The target, a Zn-ribbon domain-containing OB-fold protein from Halobacteria: MAEPVITETPEGVPRVERTAKRFYDGLEEGVIWGTHCNDCEEHSFPPMTACRSCGSRDIEFTEMSGRGSLQYYSSTMLPSYRFRDEDRMAYGMVQLDEGPYFFTKIEGVDFSSPEAIQEGNEELPVDVVGKPEEVGGSTILVFEVEE

The starting binder, a 74-residue minibinder: DLLERLLERFEPRRSFLEKLGKEHDSKKIREARERIKELYERAKQAKTKEEFELLEFEAQQIVSNAANDFLKKQ

Structure prediction before any mutation:
Amino acid sequence: MAEPVITETPEGVPRVERTAKRFYDGLEEGVIWGTHCNDCEEHSFPPMTACRSCGSRDIEFTEMSGRGSLQYYSSTMLPSYRFRDEDRMAYGMVQLDEGPYFFTKIEGVDFSSPEAIQEGNEELPVDVVGKPEEVGGSTILVFEVEE
Amino acid sequence: DLLERLLERFEPRRSFLEKLGKEHDSKKIREARERIKELYERAKQAKTKEEFELLEFEAQQIVSNAANDFLKKQ
């Protein structure tokens, strides 16, 4: 069994911590980092420590376009007691133009009722654009329906 | 208080995997749900924002991989 970070010199620390830091630091600077596999040419998102498709470790960080299409969305019908009124949110699955799927908060959709969500989903997919946004005290990648 | 707000971001991912598991009964989906449960339990014990973000990042990877395996593409 091979370990994913066997060849890392100055440390033996798993690469996932460095990858996560790069991702979140990038969001704060307005850059959306993913990874590109040099062996099979597929992208992975969020960025990964090995290619999700072929397992290659010959991967590099690449700037993602931030564009994609919304494939599905929903919301909680009963929000957490801590976030009851102002924190109702839509969440959904975006397929990035580069191919990978990514699940996150969605803005610009109607989630006011189960009927609105059903009708909105029947009109998908729709174009979305990613942006960094502070949610719950940290910056995450959110997608908003493009008008 | 901050960590409690961050923990709420795990629930939509769990809910999505439950939905996907109802549509696709597979070992991979069941394993993804168990992994998310493990990450959530660890996230409840996180002491820093950075520790929580790493756990959420791993959860995002799991959900993305499940979606890539089981959603149809055109």

The binder meets the target with its first and third helices. Helix 1 lies against the target's strand residues Tyr72, Tyr91, Met93 and Phe103 and reaches the stretch from Val135 to Ser138. Helix 3 runs from the target helix carrying Val16 to Tyr24, past the loop around Pro46 and Pro47, to Tyr101. Structures are modelled, and whether a change strengthens, weakens or maintains binding is decided by computation rather than measurement. Each mutant is built on the current lead, which at first is the starting binder.

The R5F mutant is predicted to associate with the target about as readily as the current lead. In helix 1, the binder's Arg5 rests against target Phe83 and Gly136. Phenylalanine keeps both and adds Met89 and Val135. An aromatic ring suits those greasy neighbours, but the extra contact brings no clear gain, so Arg5 stays.

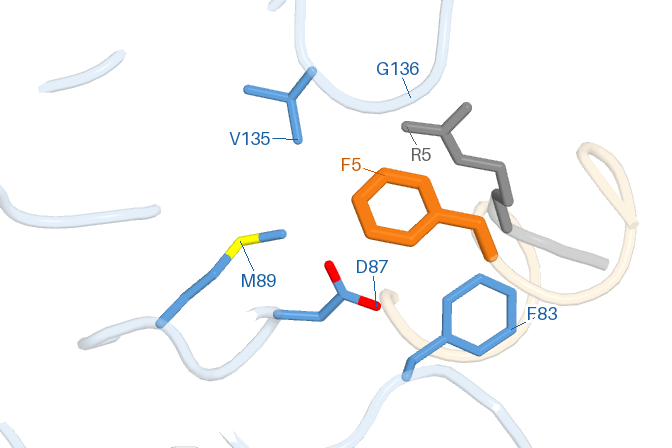
R5F with target Phe83, Asp87, Met89, Val135 and Gly136, showing the old side chain in gray, the new one in orange and target residues in blue. Dashes in these pictures mark polar contacts in a single prediction; the text goes by what most predictions agree on, which may be fewer bonds.

For R42Q, the computed affinity appears to be about the same as the current lead's. Binder position 42 is in helix 2, and neither arginine nor glutamine makes lasting contact with the target. Removing this charge seems to matter little, and the lead is unchanged.

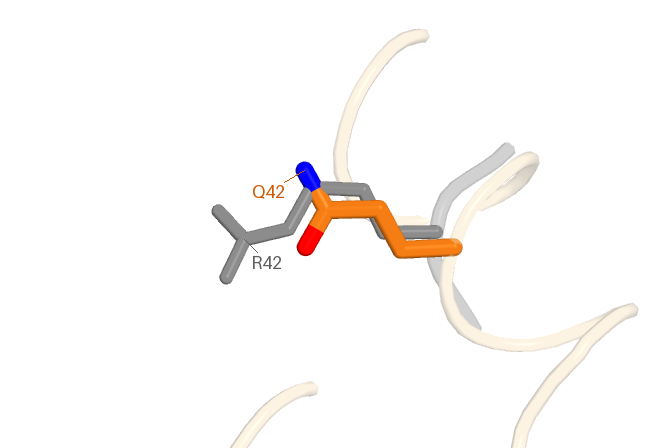
R42Q, with no target residue near enough to be drawn.

Putting E4R/F16D/K49L on the binder lowers predicted affinity relative to the current lead. Binder Glu4 has a salt bridge to target Arg82, which arginine cannot keep. Binder Phe16 sits against target Tyr72, Met93 and Phe103, whereas aspartate touches only Phe103, and binder Pro12 and Arg13 lose their contact with that ring. Leu49 meets target Ser138 just as lysine does. A short, charged side chain on a hydrophobic patch is a likely culprit, but the broken salt bridge could also contribute. All three substitutions are dropped.

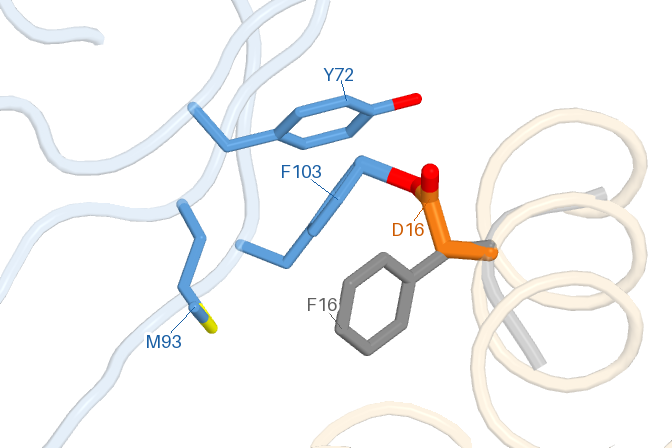
F16D with target Tyr72, Met93 and Phe103.

With R42Q/E53Q/L71M in place, the binder is predicted to outperform the current lead. Binder Gln42 still has no target partner. In helix 3, Gln53 lies against target Tyr24 as glutamate does, but without the charge. Met71 keeps leucine's contact with target Tyr101 and also reaches Met93, plausibly because it is longer and more flexible. Since R42Q alone makes little difference, the other two substitutions are the likelier source of the gain, though they can't be separated. This mutant becomes the current lead.

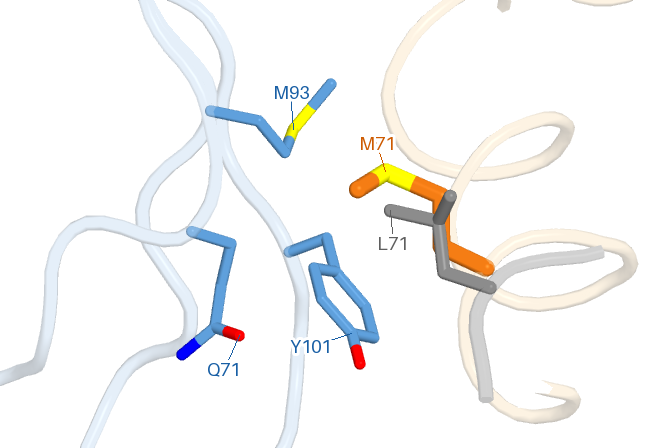
L71M with target Gln71, Met93 and Tyr101.

Incorporating L54V/E58Q/S64N, all in helix 3, is expected to reduce affinity. Binder Leu54 touches target Val16 and Glu17, while the shorter valine keeps only Glu17. Gln58 just grazes Val16, where glutamate rests against it. Asn64 gives up serine's hydrogen bond to the target's Tyr101 backbone, bonding instead to the backbone of Phe45 and Phe103 and touching Phe102. Binder Gln61 also loses target Met48, and Ala67 loses Tyr101. The helix may be seated less snugly, but no single substitution can be blamed, and none is kept.

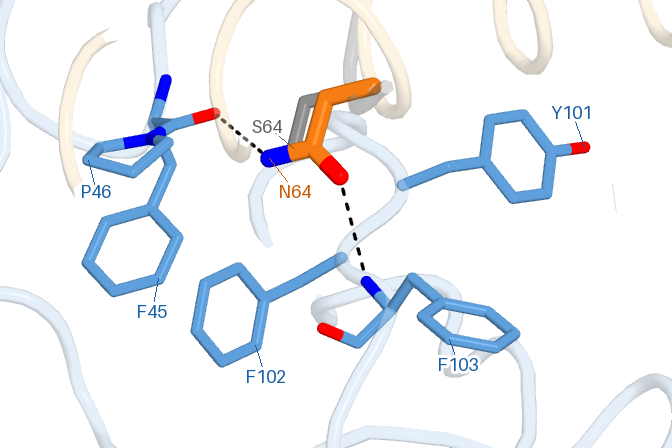
S64N with target Phe45, Pro46, Tyr101, Phe102 and Phe103.

The affinity prediction for E41Q shows no real departure from the current lead. This is another helix 2 position where neither the old nor the new side chain engages the target. Binder Leu2 picks up a contact with target Gly136, to no evident effect, and Glu41 stays.

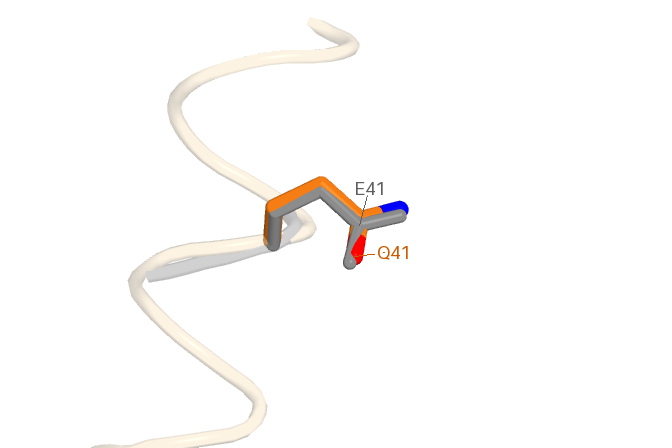
E41Q, which has no target residue close enough to show.

The N68D mutant is modelled as associating just as readily as the current lead. Late in helix 3, binder Asn68 touches target Arg52 and Tyr101 and hydrogen bonds to the Tyr101 backbone. Aspartate, which lacks the amide's donor group, keeps only Arg52. A negative charge beside that arginine may offset the loss, although no salt bridge is seen. The lead keeps Asn68.

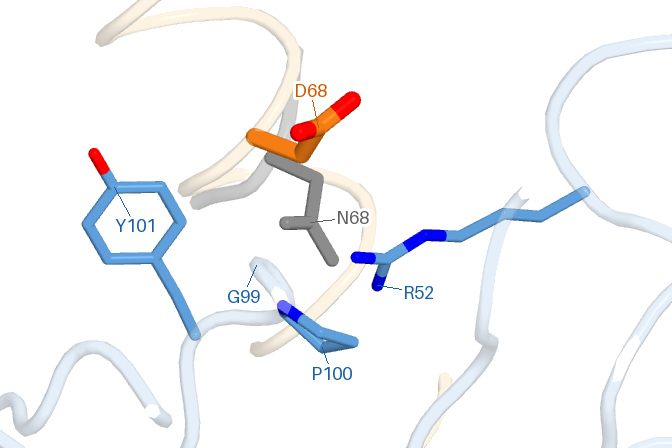
N68D with target Arg52, Gly99, Pro100 and Tyr101.

F57M seemingly leaves predicted affinity level with the current lead's. Binder Phe57 fills a largely hydrophobic pocket made by target Val16, Thr19, Ala20, Phe23, Tyr24, Pro46 and Pro47. Methionine retains Ala20, Phe23 and both prolines, while binder Glu56 gains a hydrogen bond to Tyr24. A flexible nonpolar chain apparently covers enough of the pocket, perhaps helped by that bond. With nothing gained overall, Phe57 remains.

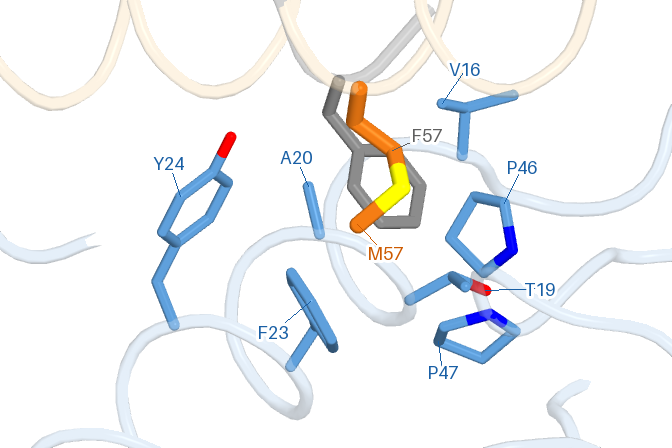
F57M with target Val16, Thr19, Ala20, Phe23, Tyr24, Pro46 and Pro47.

With R9K on the binder, computed affinity falls below the current lead's. Arg9, in helix 1, hydrogen bonds to both the target's Val135 backbone and Ser138. Lysine keeps the backbone bond and leans on Val135 but loses Ser138, which binder Gln53 takes up. Elsewhere, binder Gln60 loses a bond to the target's Phe103 backbone, and Met71 loses Met93. The charge is unchanged, so arginine's broad guanidinium group is probably what matters. Arg9 is retained.

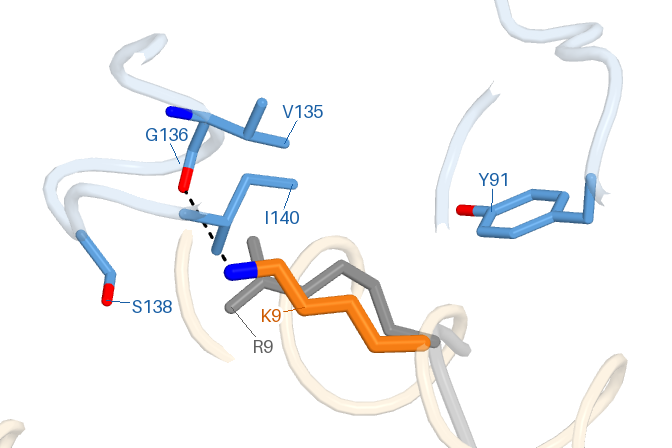
R9K with target Tyr91, Val135, Gly136, Ser138 and Ile140.

Carrying L2E, the binder is predicted to match the current lead. At the start of helix 1, leucine and glutamate alike only brush target Gly136 and Gly137. So slight a contact probably leaves little preference between a greasy side chain and a charged one. The substitution is not adopted.

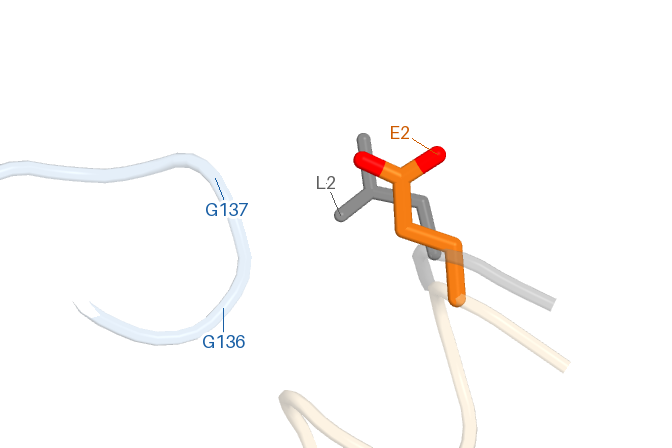
L2E with target Gly136 and Gly137.

Introducing Q53Y is expected to weaken binding. Binder Gln53 lies against target Tyr24. Tyrosine leaves that partner, hydrogen bonding to the backbone of target Gly137 and touching Ser138 instead. The bulky ring may not fit beside Tyr24, and its new contacts apparently fail to compensate. The lead keeps glutamine.

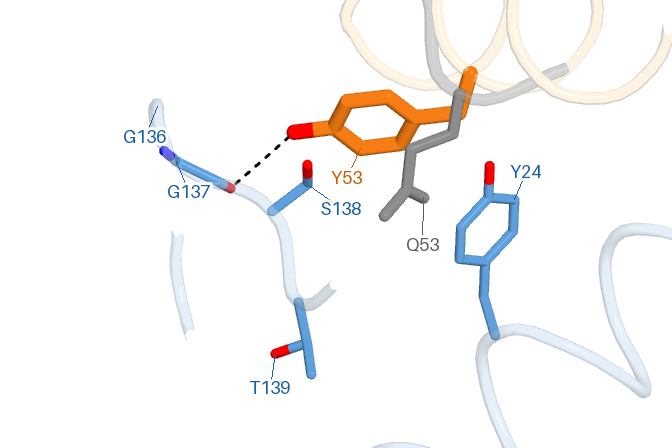
Q53Y with target Tyr24, Gly136, Gly137, Ser138 and Thr139.

For N68I, the predicted affinity is a decline from the current lead. Isoleucine loses asparagine's contact with target Arg52 and its bond to the Tyr101 backbone, and hardly reaches Tyr101 at all. Binder Ala67 also comes away from target Met93 and Tyr101, and Gln60 loses its Phe103 backbone bond, despite a few new contacts elsewhere. Aspartate gives up the Tyr101 bond without penalty, so the likelier trouble is a branched, nonpolar side chain where a small polar one can sit beside Arg52. Asn68 stays.

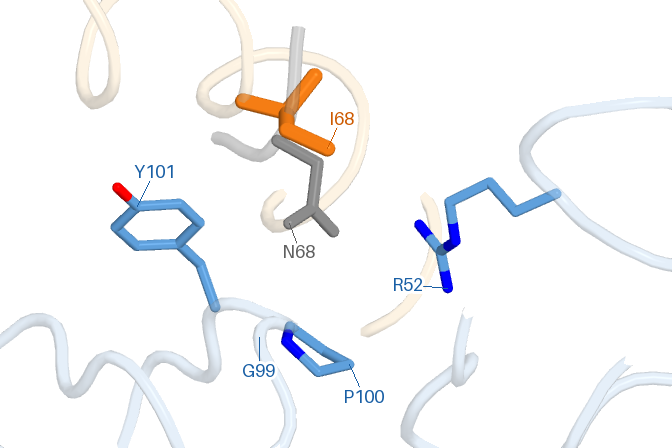
N68I with target Arg52, Gly99, Pro100 and Tyr101.

The E8I mutant is computed to associate about as readily as the current lead. In helix 1, binder Glu8 touches target Phe83, and isoleucine touches Leu78 instead. Trading one loop contact for another seems to be an even exchange, and the lead is unchanged.

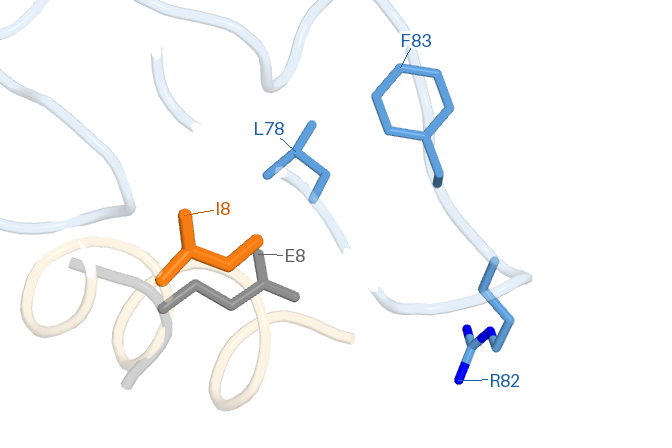
E8I with target Leu78, Arg82 and Phe83.

P12A appears to have higher predicted affinity than the current lead. Proline and alanine at binder position 12 both sit against target Tyr91 and Phe103, and binder Gln60 swaps its bond to the Phe103 backbone for packing against that residue. These contacts don't readily explain the gain. Proline lacks the backbone NH that a helix needs, so alanine may give a more regular helix 1 while still fitting against the rings. Ala12 joins the current lead.

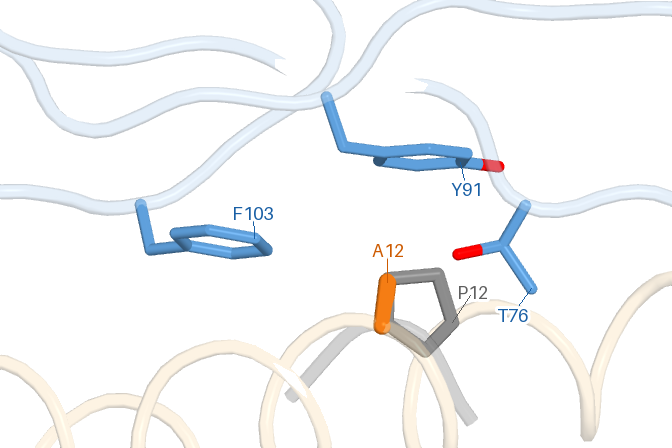
P12A with target Thr76, Tyr91 and Phe103.

Placing E58L on the binder raises computed affinity over the current lead. Glu58, in helix 3, only grazes target Val16, whereas leucine nestles against Val5, Ile6 and Val16. Binder Gln53, through its backbone, and Gln60 gain hydrogen bonds to target Tyr24, and Arg5 gains Gly136, while binder Leu6, Lys49 and Leu54 lose contacts. Replacing a carboxylate with a nonpolar group beside these aliphatic residues is the likely benefit. This mutant is now the current lead.

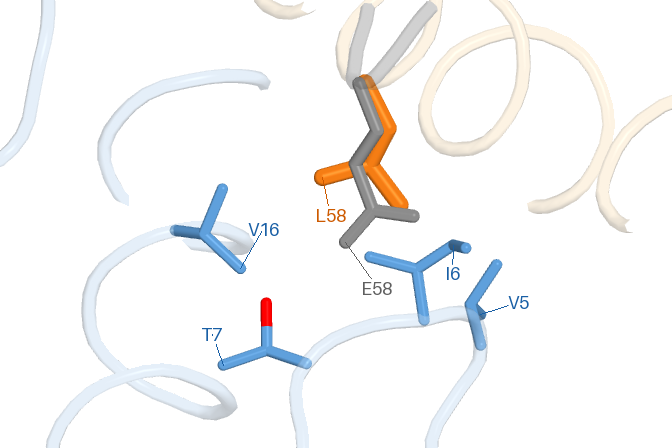
E58L with target Val5, Ile6, Thr7 and Val16.

With L55M in place, the binder is expected to perform on a par with the current lead. Although binder position 55 is in helix 3, neither side chain holds a contact with the target, so a conservative swap has little to act on. Leu55 stays.

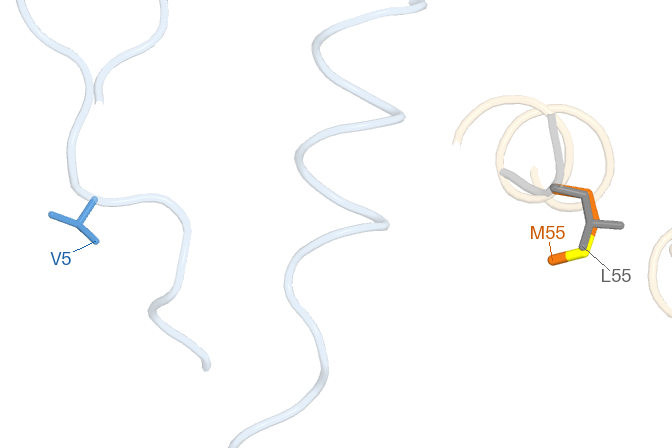
L55M with target Val5.

Incorporating E8D is predicted to leave affinity essentially unaltered. In this lead, binder Glu8 only skims target Leu78, Phe83 and Met89, and the shorter aspartate settles against Leu78. Together with the isoleucine result, this suggests an undemanding position. Glu8 is kept.

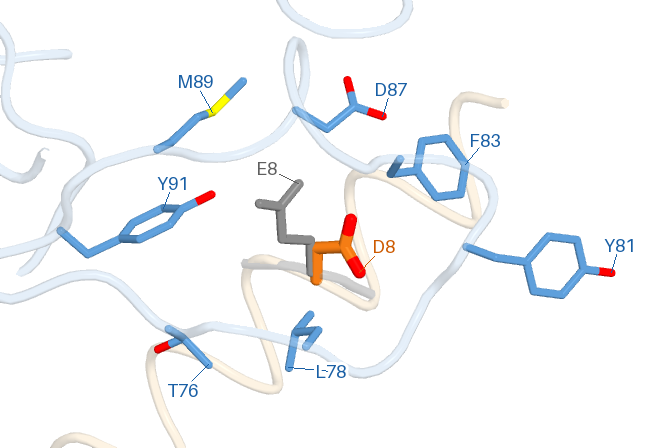
E8D with target Thr76, Leu78, Tyr81, Phe83, Asp87, Met89 and Tyr91.

For L58W, modelled affinity shows no clear departure from the current lead. Tryptophan at binder position 58 keeps target Val16 but loses leucine's contacts with Val5 and Ile6. Those particular contacts therefore seem dispensable, and a sizeable hydrophobic group against Val16 may be what counts. Leu58 remains.

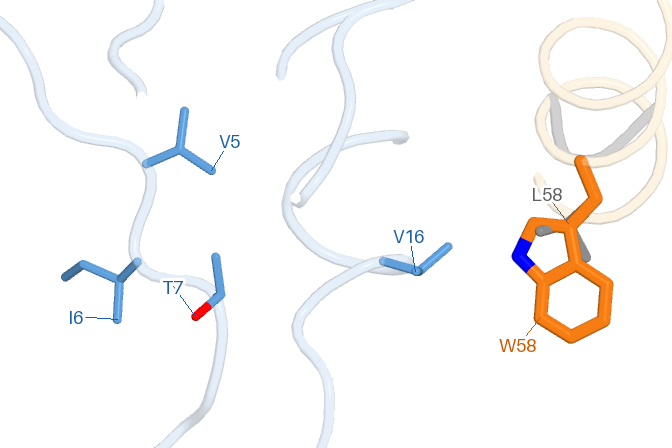
L58W with target Val5, Ile6, Thr7 and Val16.

The best design overall carries P12A/R42Q/E53Q/E58L/L71M. It is predicted to bind far better than the starting binder, and its interface is modelled with confidence.

Its sequence: DLLERLLERFEARRSFLEKLGKEHDSKKIREARERIKELYEQAKQAKTKEEFQLLEFLAQQIVSNAANDFMKKQ

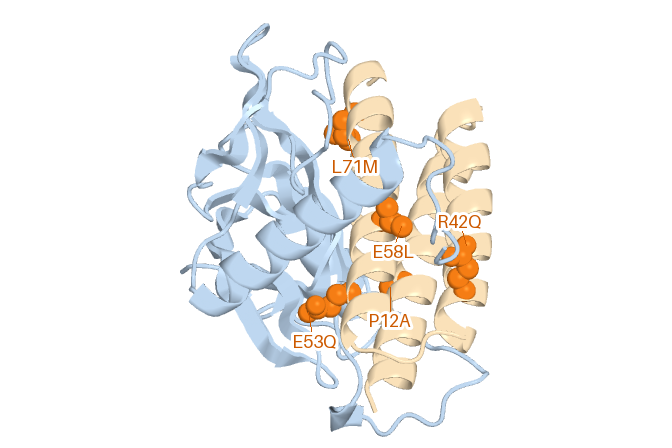
The whole final complex, with the target in pale blue, the binder in pale orange and side chains that differ from the start as orange spheres.

For this target, the predictions favor hydrophobic side chains on the nonpolar patches, with compact polar ones between them. On binder helix 3, position 57 suits phenylalanine or methionine in the pocket by target Phe23, Pro46 and Pro47, and position 58 suits leucine or tryptophan against target Val16. Binder Gln53 beside target Tyr24 and Met71 on target Met93 and Tyr101 are favored as part of a joint change. In the final model, binder Gln60 bonds to target Tyr24, while Gln61, Ser64 and Asn68 bond to the target backbone at Pro47, Phe45 and Tyr101. Of these, only position 68 is tested alone, and it accepts asparagine or aspartate.

On binder helix 1, the predictions favor alanine over proline at position 12, against target Tyr91 and Phe103. They also favor arginine over lysine at position 9, where it ends up lying against target Tyr91 and Ile140. Binder Phe16 covers target Tyr72, Met93 and Phe103 and looks worth keeping, though its only replacement comes with other substitutions.

The choices to avoid, by these predictions, are lysine at binder position 9, tyrosine at 53, isoleucine at 68, and the combinations E4R/F16D/K49L and L54V/E58Q/S64N. Binder positions 2, 5, 8, 41, 42 and 55 tolerate the single substitutions tried, and a longer list of contacts does not by itself mean better predicted binding.